# Antibody Fv Designs Against an ArnR1-like Winged Helix-Turn-Helix Protein

The target was an ArnR1-like winged helix-turn-helix domain-containing protein from Candidatus Bathyarchaeota archaeon.

Target sequence: MAFERKFQLVKAVLLKLEKKPMRWTPLLKAMIQECGSPPRLYYTLKFLEKNGFAEKILIKDKPHWNITPKGRELLKALLFDAKN

Starting Fv, numbered sequentially along each chain: VH: QVQLQESGPGLVKPSETLSLTCTVSGGSVSNDDYYWGWIRQPPGKGLEWIGSIYLGISIGYNPSLKSRVTISVDTSKNQFSLKMNSMTAADTAVYYCARLKMLDADSDSDSFGFYFDYWGQGTLVTVSS VL: QSALTQPPSVSGAPGQRVAISCTGSSAYINEDIDVHWYQQLPRTAPKLLIYGNSKRPSGVPDRFSGSQSGTSASLVITGLQPEDEADYFCQSTTTDESIDVFGTGTKVTVL

Backbone model:
């Protein structure tokens, strides 16, 4: 069942972005052991973007992934429910 | 300019293990912008991807080969390697190593993909009967 | 049975236009999955020809162009030249497991 794996990956990504906006390669390096493959990370970010939990912002004209206020609320809920 | 060169035996007996090494020059297997992979081509036939690796972590294997394949990296020698167990005559092919690049995920692109931007010259591996 | 299907061969006279199709299911080609193309001259390694559906690496002539629509991609060669006689392969990567797949290959013959 891929649902719980996607759920844990969403939480892990939001935890990284909570600390600072990140470009793709630094984020992939931080996540590769957890996600196992670059497309899983990529489509997790696209899922977060489409639902308003993450966004791309420009820092020195370079796109960075950034958590939104809505994403911070999701992360808070995920951390509260993380009893296992 | 990055260059890739395959090395290893050209002849392998049935049921034995193939070991190939790709030596990278003009670049680094530790460069986090790039991925490294193996592809094969049976004589007169098409291309078949075997597997890929990123920073020493396997990121995928061809499902039909997965049970017999291991890809690894030796950063001190700037090499990556293919190990394929239980070789049969059907595994006779030219084996290529290649560098992969991911389509720029930092752009506004809504699309995804890996592409093979530099290839080794290939090495023929024959599995004798 | 192949994930990406191409015609086995196409031919054209010098100066003509040829097109090579690459078709697959939505698991292999869709709006989120780009198609890449390789040229393989006789007895040589493949060379990247087109990436990201339509982008040309440095050194590839503009008579080579690519496009993608739905579950199909196309490579077009205009102004066909004798040195274009080669095998051509499309390729994509699946979205969920990073599985790279190559098309069945197309031999281009210059008449």
């Amino acid at each position: 069942m891929a649902f719980e794996r996607k759920f844990q990956l969403v939480k892990a990504v939001l935890l990284k972005l909570e600390k600072k906006p990140m470009r793709w390669t630094p984020l992939l390096k931080a996540m590769i052991q957890e996600c196992g493959s670059p497309p899983r990370l990529y489509y997790t970010l696209k899922f977060l973007e489409k639902n308003g939990f993450a966004e791309k912002i420009l820092i020195k004209d370079k796109p960075h992934w950034n958590i939104t206020p809505k994403g911070r609320e999701l992360l808070k809920a995920l951390l509260f429910d993380a009893k296992n | 300019q990055v260059q890739l060169q395959e090395s290893g035996p050209g002849l392998v007996k049935p049921s034995e293990t193939l070991s190939l090494t790709c030596t990278v020059s003009g670049g680094s297997v530790s460069n986090d912008d790039y991925y490294w992979g193996w592809i094969r081509q049976p004589p007169g036939k098409g291309l078949e991807w075997i597997g890929s690796i990123y920073l020493g972590i396997s990121i995928g294997y061809n499902p039909s080969l997965k049970s017999r394949v291991t890809i690894s990296v030796d950063t001190s020698k700037n090499q990556f390697s293919l190990k394929m167990n239980s070789m049969t005559a059907a595994d006779t092919a030219v084996y290529y190593c290649a560098r992969l690049k991911m389509l720029d995920a930092d752009s506004d692109s809504d699309s995804f993909g890996f592409y093979f931007d530099y290839w080794g010259q290939g090495t023929l591996v024959t599995v004798s009967s | 049975q192949s994930a990406l299907t191409q015609p086995p061969s196409v031919s054209g006279a010098p100066g003509q236009r040829v097109a090579i199709s690459c078709t697959g299911s939505s698991a292999y080609i869709n709006e989120d999955i780009d198609v890449h193309w390789y040229q393989q001259l006789p007895r040589t390694a493949p060379k990247l020809l087109i990436y990201g559906n339509s982008k040309r690496p440095s050194g590839v002539p503009d008579r080579f162009s690519g496009s993608q629509s739905g579950t199909s991609a196309s490579l077009v060669i205009t102004g066909l030249q004798p040195e274009d006689e080669a095998d051509y392969f499309c390729q994509s990567t699946t979205t969920d497991e990073s599985i790279d797949v190559f098309g069945t290959g197309t031999k281009v013959t210059v008449l």

All structures and binding outcomes described here were computed, and none was measured experimentally.

## The light chain and CDR-H3

The first design, combining VL aspartate 32 to serine with VL threonine 95 to methionine, brought no change in predicted binding from the starting template. Both positions, in CDR-L1 and CDR-L3 respectively, still packed against target Tyr43. The hydrogen bond from position 32 to Tyr43 involved backbone and also survived, suggesting that the acidic side chain was dispensable.

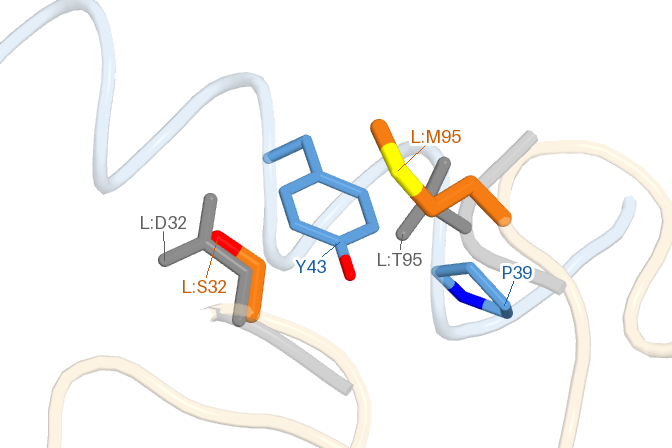
VL aspartate 32 to serine and threonine 95 to methionine beside target Pro39 and Tyr43, with old side chains gray, new ones orange and target residues blue. Here and below, any dashes link polar atoms that lie close in one sampled model; some don't hold up in repeat predictions, and the text doesn't count them.

With VH aspartate 110 to histidine, predicted affinity stayed about where it was. This CDR-H3 position exchanged a salt bridge with target Lys46 for a backbone hydrogen bond to target Tyr42. Either the exchange was even or the salt bridge had contributed little, and the template was kept.

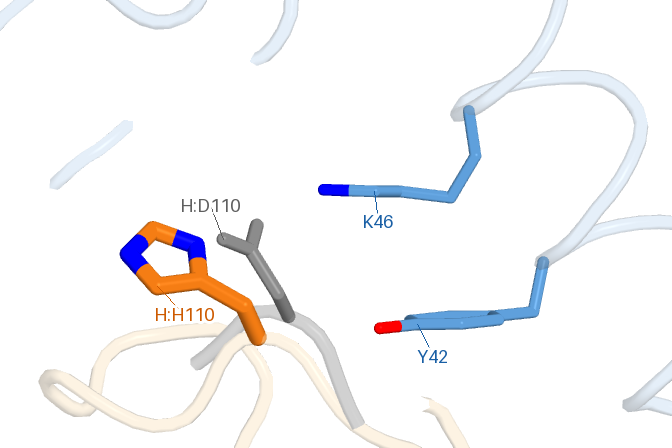
VH aspartate 110 to histidine with target Tyr42 and Lys46.

Binding was next modelled for VH aspartate 106 to arginine, which hurt it. The aspartate had formed a salt bridge with target Arg23 and a hydrogen bond to the backbone of target Trp24, packing against both. The arginine design could not be placed reliably, plausibly because it brought a long, positive side chain toward another.

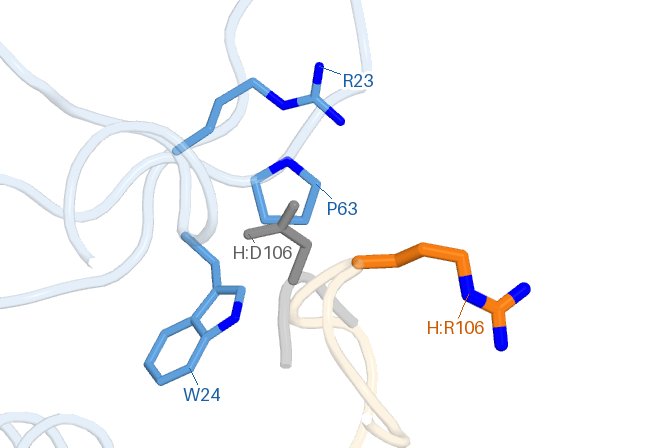
VH aspartate 106 to arginine with target Arg23, Trp24 and Pro63.

VH phenylalanine 114 to tyrosine was predicted to be on a par with the template and was not retained. Either ring rested against target Pro38, and the added hydroxyl found no partner on the target.

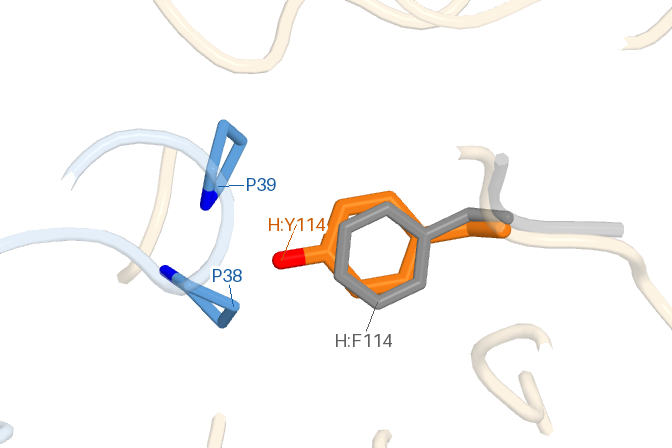
VH phenylalanine 114 to tyrosine with target Pro38 and Pro39.

## CDR-H2 and the Trp24–Tyr42 surface

With VH tyrosine 54 to arginine and VH alanine 105 to threonine, predicted affinity fell steeply. Tyr54 of CDR-H2 had covered target Leu28 and Ile32, while Ala105 of CDR-H3 lay against target Trp24 and Tyr42. No dependable binding mode emerged. A charge on a hydrophobic patch or a branched residue near the aromatic rings could have been responsible.

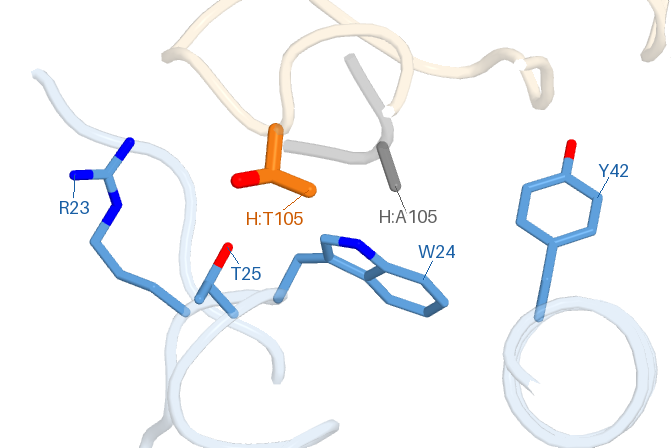
VH alanine 105 to threonine with target Arg23, Trp24, Thr25 and Tyr42.

Pairing VH alanine 105 to proline with VH aspartate 110 to histidine helped modelled binding, and this design became the template. Pro105 preserved the packing on target Trp24 and Tyr42, whereas His110 gave up the salt bridge and only grazed target Tyr42 and Lys46. Since the histidine alone had been neutral, the proline was the likelier cause, perhaps by stiffening the loop while offering a nonpolar ring to the aromatic surface.

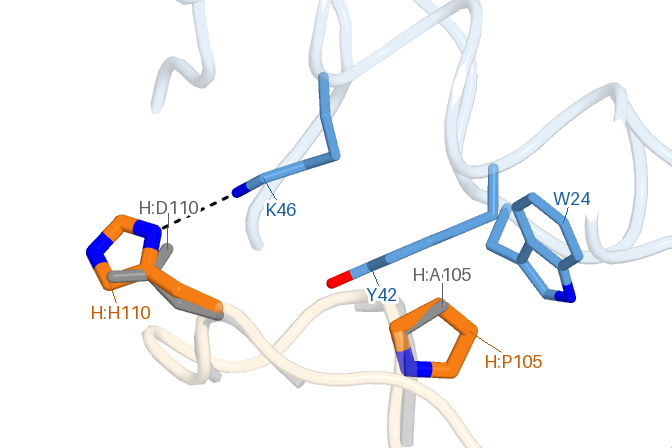
VH alanine 105 to proline and aspartate 110 to histidine with target Trp24, Tyr42 and Lys46.

VH leucine 55 to tryptophan together with VH phenylalanine 112 to leucine was a predicted regression from the new template. Trp55 lay on target Lys29, as the leucine had. Leu112 kept target Pro39 and Tyr42 but no longer reached Tyr43, and VH Ser107 lost its backbone hydrogen bond to target Lys56. The reduced coverage at position 112 may have mattered, although neither substitution was isolated.

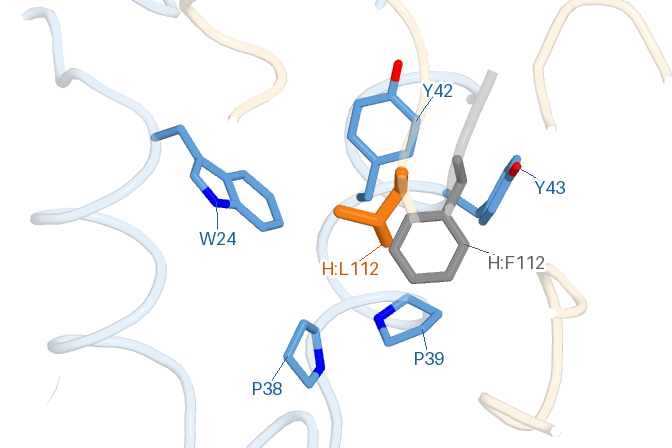
VH phenylalanine 112 to leucine with target Trp24, Pro38, Pro39, Tyr42 and Tyr43.

With VH phenylalanine 112 to tyrosine and VL threonine 95 to isoleucine, computed affinity dropped sharply. Both original residues had contacted target Tyr43, with Phe112 also spanning Pro39 and Tyr42, but the new complex could not be modelled with confidence. An extra hydroxyl or a bulkier branched side chain may have crowded this shared site.

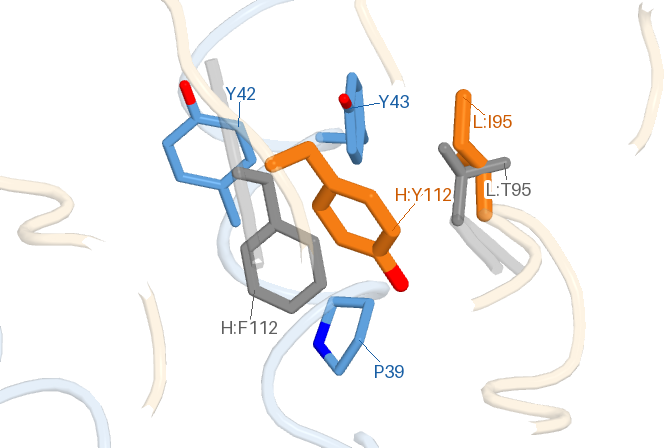
VH phenylalanine 112 to tyrosine and VL threonine 95 to isoleucine with target Pro39, Tyr42 and Tyr43.

VH leucine 55 to glycine, evaluated alone, hurt predicted binding. The leucine had packed on target Lys29, whereas glycine made no lasting contact. Lost nonpolar surface and a more flexible CDR-H2 were both possible explanations.

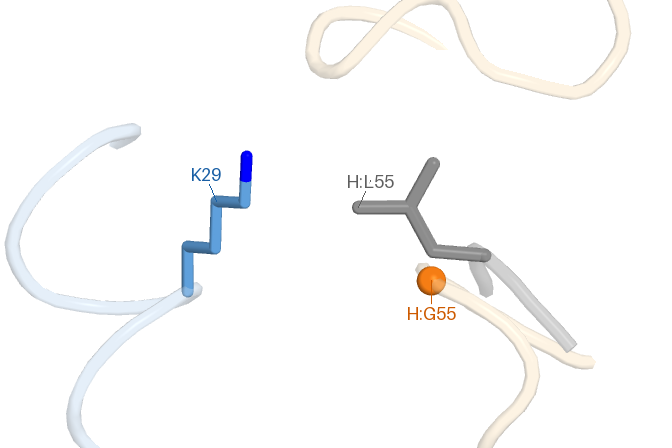
VH leucine 55 to glycine with target Lys29.

VH methionine 102 to glutamine amounted to no change in modelled binding, so the template stood. Methionine had packed on target Trp24 and Tyr42. Glutamine left Tyr42 but stayed against Trp24 and hydrogen-bonded to it, apparently a fair trade.

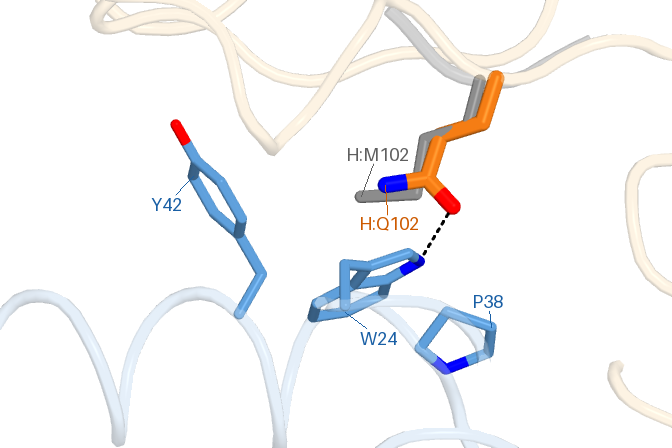
VH methionine 102 to glutamine with target Trp24, Pro38 and Tyr42.

## The heavy-chain loops around Lys29 and Ile32

With VH aspartate 32 to tyrosine, predicted affinity rose, and the substitution was carried forward. This CDR-H1 position surrendered its salt bridge to target Lys29 and its contact with Thr25, but packed against the lysine, whose long hydrocarbon stem can suit an aromatic ring. Elsewhere, VH Asp33 and Asp106 gained hydrogen bonds to target Thr25 and Trp65, respectively. VH Tyr54 moved from target Leu28 to Pro38, and VH Leu55 left Lys29. The benefit may therefore have come partly from this wider adjustment.

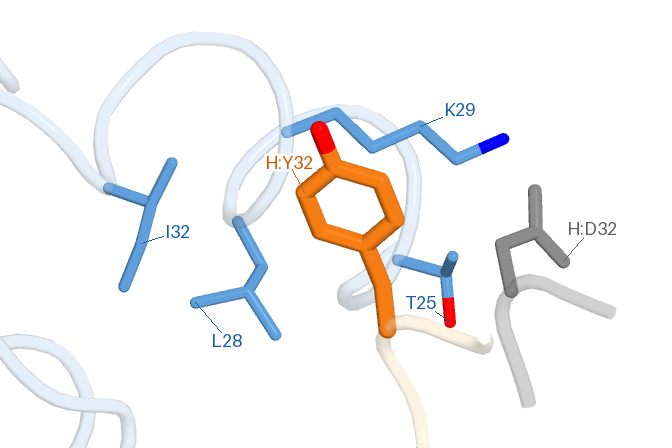
VH aspartate 32 to tyrosine with target Thr25, Leu28, Lys29 and Ile32.

The combination of VH tyrosine 54 to aspartate and VH serine 111 to alanine severely hurt computed binding. Tyr54 had packed on target Ile32 and Pro38, and Ser111 had made a backbone hydrogen bond to target Tyr42. No reliable placement was found. As with the earlier arginine, a charge replacing the ring on a nonpolar patch was a reasonable suspect, but a second substitution again prevented firm attribution.

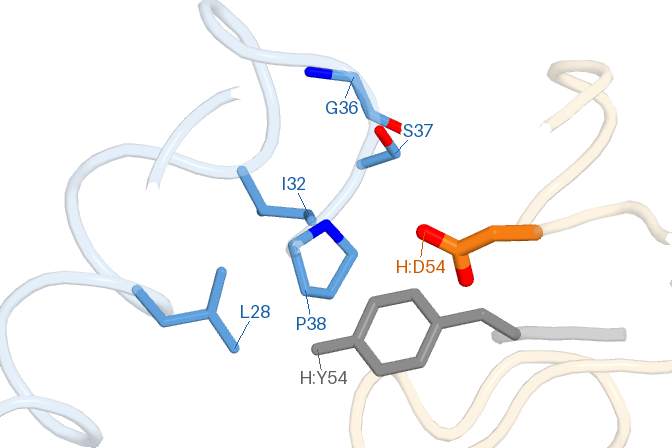
VH tyrosine 54 to aspartate with target Leu28, Ile32, Gly36, Ser37 and Pro38.

VH tyrosine 32 to asparagine was a large predicted regression from the template. The asparagine touched target Thr25 instead of Lys29, and the Fv shifted, with VH Tyr54 leaving target Ile32 and Pro38 for Leu28. Asparagine offered Lys29 neither a broad ring nor an opposite charge, which might explain the extent of the loss.

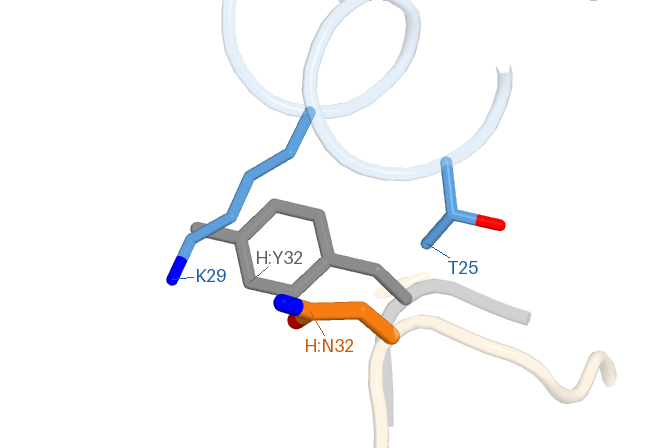
VH tyrosine 32 to asparagine with target Thr25 and Lys29, the old binder overlaid on the new pose.

## CDR-L1, CDR-H3 and the Gly36–Ser37 loop

With VL asparagine 30 to serine, predicted affinity was essentially unmoved, and the template was kept. Neither side chain at this CDR-L1 position engaged the target consistently.

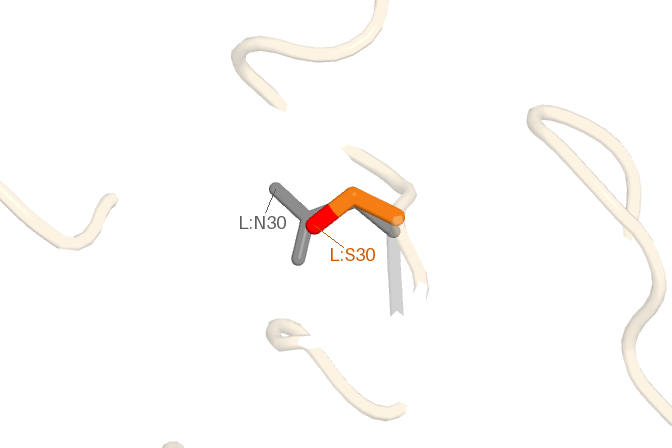
VL asparagine 30 to serine, with no target residue near enough to be drawn.

Reverting VH histidine 110 to aspartate neither helped nor hurt modelled binding, so histidine remained. The histidine had only brushed target Tyr42, Lys46 and Glu49. Aspartate restored the salt bridge to Lys46 but lay near the like-charged Glu49, perhaps cancelling the benefit. This result strengthened the case that VH Pro105 had produced the earlier gain.

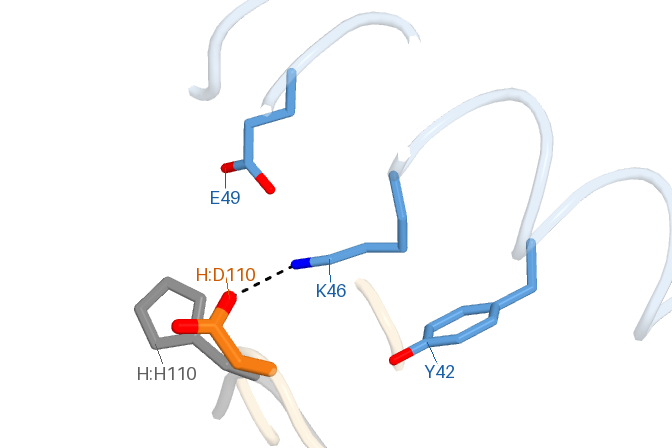
VH histidine 110 to aspartate with target Tyr42, Lys46 and Glu49.

VH phenylalanine 114 to leucine was a large predicted improvement and gave a new template. The phenylalanine had by then been resting on target Pro39, whereas leucine made no persistent target contact. VH Tyr54 regained target Leu28, VH Ile57 met target Ile32, and VH Asp106 formed a backbone hydrogen bond to target Lys56, although other CDR-H3 contacts with Tyr42, Lys56 and Trp65 were lost. The contacts did not readily explain so large a gain. Because tyrosine here had been neutral, removing aromatic bulk may have let the loops settle more favorably.

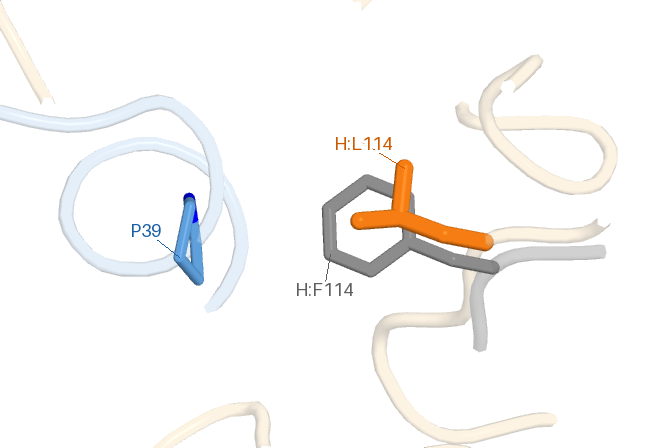
VH phenylalanine 114 to leucine with target Pro39.

With VH tyrosine 32 to aspartate and VH serine 58 to proline, predicted affinity fell far below that of the template. Asp32 recovered its salt bridge to target Lys29 and its contact with Thr25. Ser58 had packed on target Ser37, but Pro58 scarcely reached Gly36, and VH Tyr54 lost target Ile32 and Pro38. Aspartate had already been predicted inferior to tyrosine at position 32, and proline may also have distorted CDR-H2.

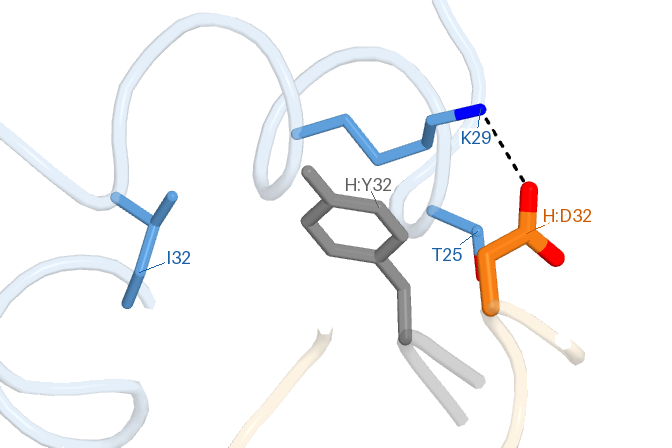
VH tyrosine 32 to aspartate with target Thr25, Lys29 and Ile32.

## The interface as a whole

The best design carried four VH substitutions: aspartate 32 to tyrosine, alanine 105 to proline, aspartate 110 to histidine and phenylalanine 114 to leucine. It was predicted to bind far better than the starting Fv, with a confidently modelled interface.

Final sequence: VH: QVQLQESGPGLVKPSETLSLTCTVSGGSVSNYDYYWGWIRQPPGKGLEWIGSIYLGISIGYNPSLKSRVTISVDTSKNQFSLKMNSMTAADTAVYYCARLKMLDPDSDSHSFGLYFDYWGQGTLVTVSS VL: QSALTQPPSVSGAPGQRVAISCTGSSAYINEDIDVHWYQQLPRTAPKLLIYGNSKRPSGVPDRFSGSQSGTSASLVITGLQPEDEADYFCQSTTTDESIDVFGTGTKVTVL

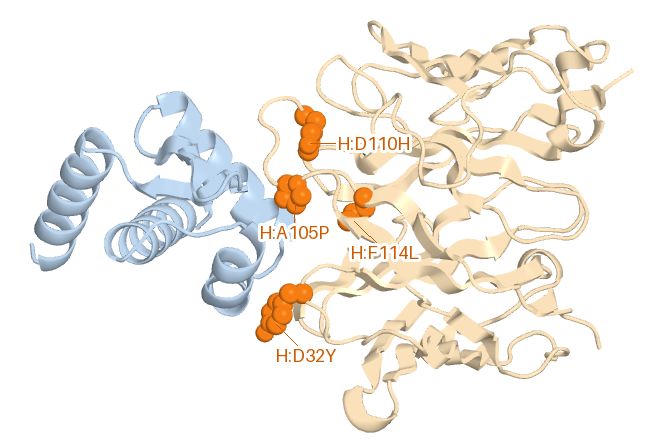
The final complex, with the target pale blue, the binder pale orange and side chains differing from the start shown as orange spheres.

The predictions favored aromatic and nonpolar packing supplied mainly by VH. On one side, VH Tyr32 lay against target Lys29, and VH Tyr54 covered target Leu28, Ile32 and Pro38. On the other, VH Phe112 spanned target Pro38, Pro39, Tyr42 and Tyr43, while VH Pro105 and Met102 met target Trp24. Aspartate was preferred to arginine at VH 106, and leucine to an aromatic ring at VH 114. Salt bridges to target Lys29 and Lys46 were dispensable, and VH 102, VH 110 and VL 30 tolerated the alternatives tried.

The predictions argued against small polar residues at VH 32, glycine at VH 55 and a positive charge at VH 106. With less certainty, since these came only in paired substitutions, they also disfavored charges at VH 54, proline at VH 58 and replacement of VH Phe112.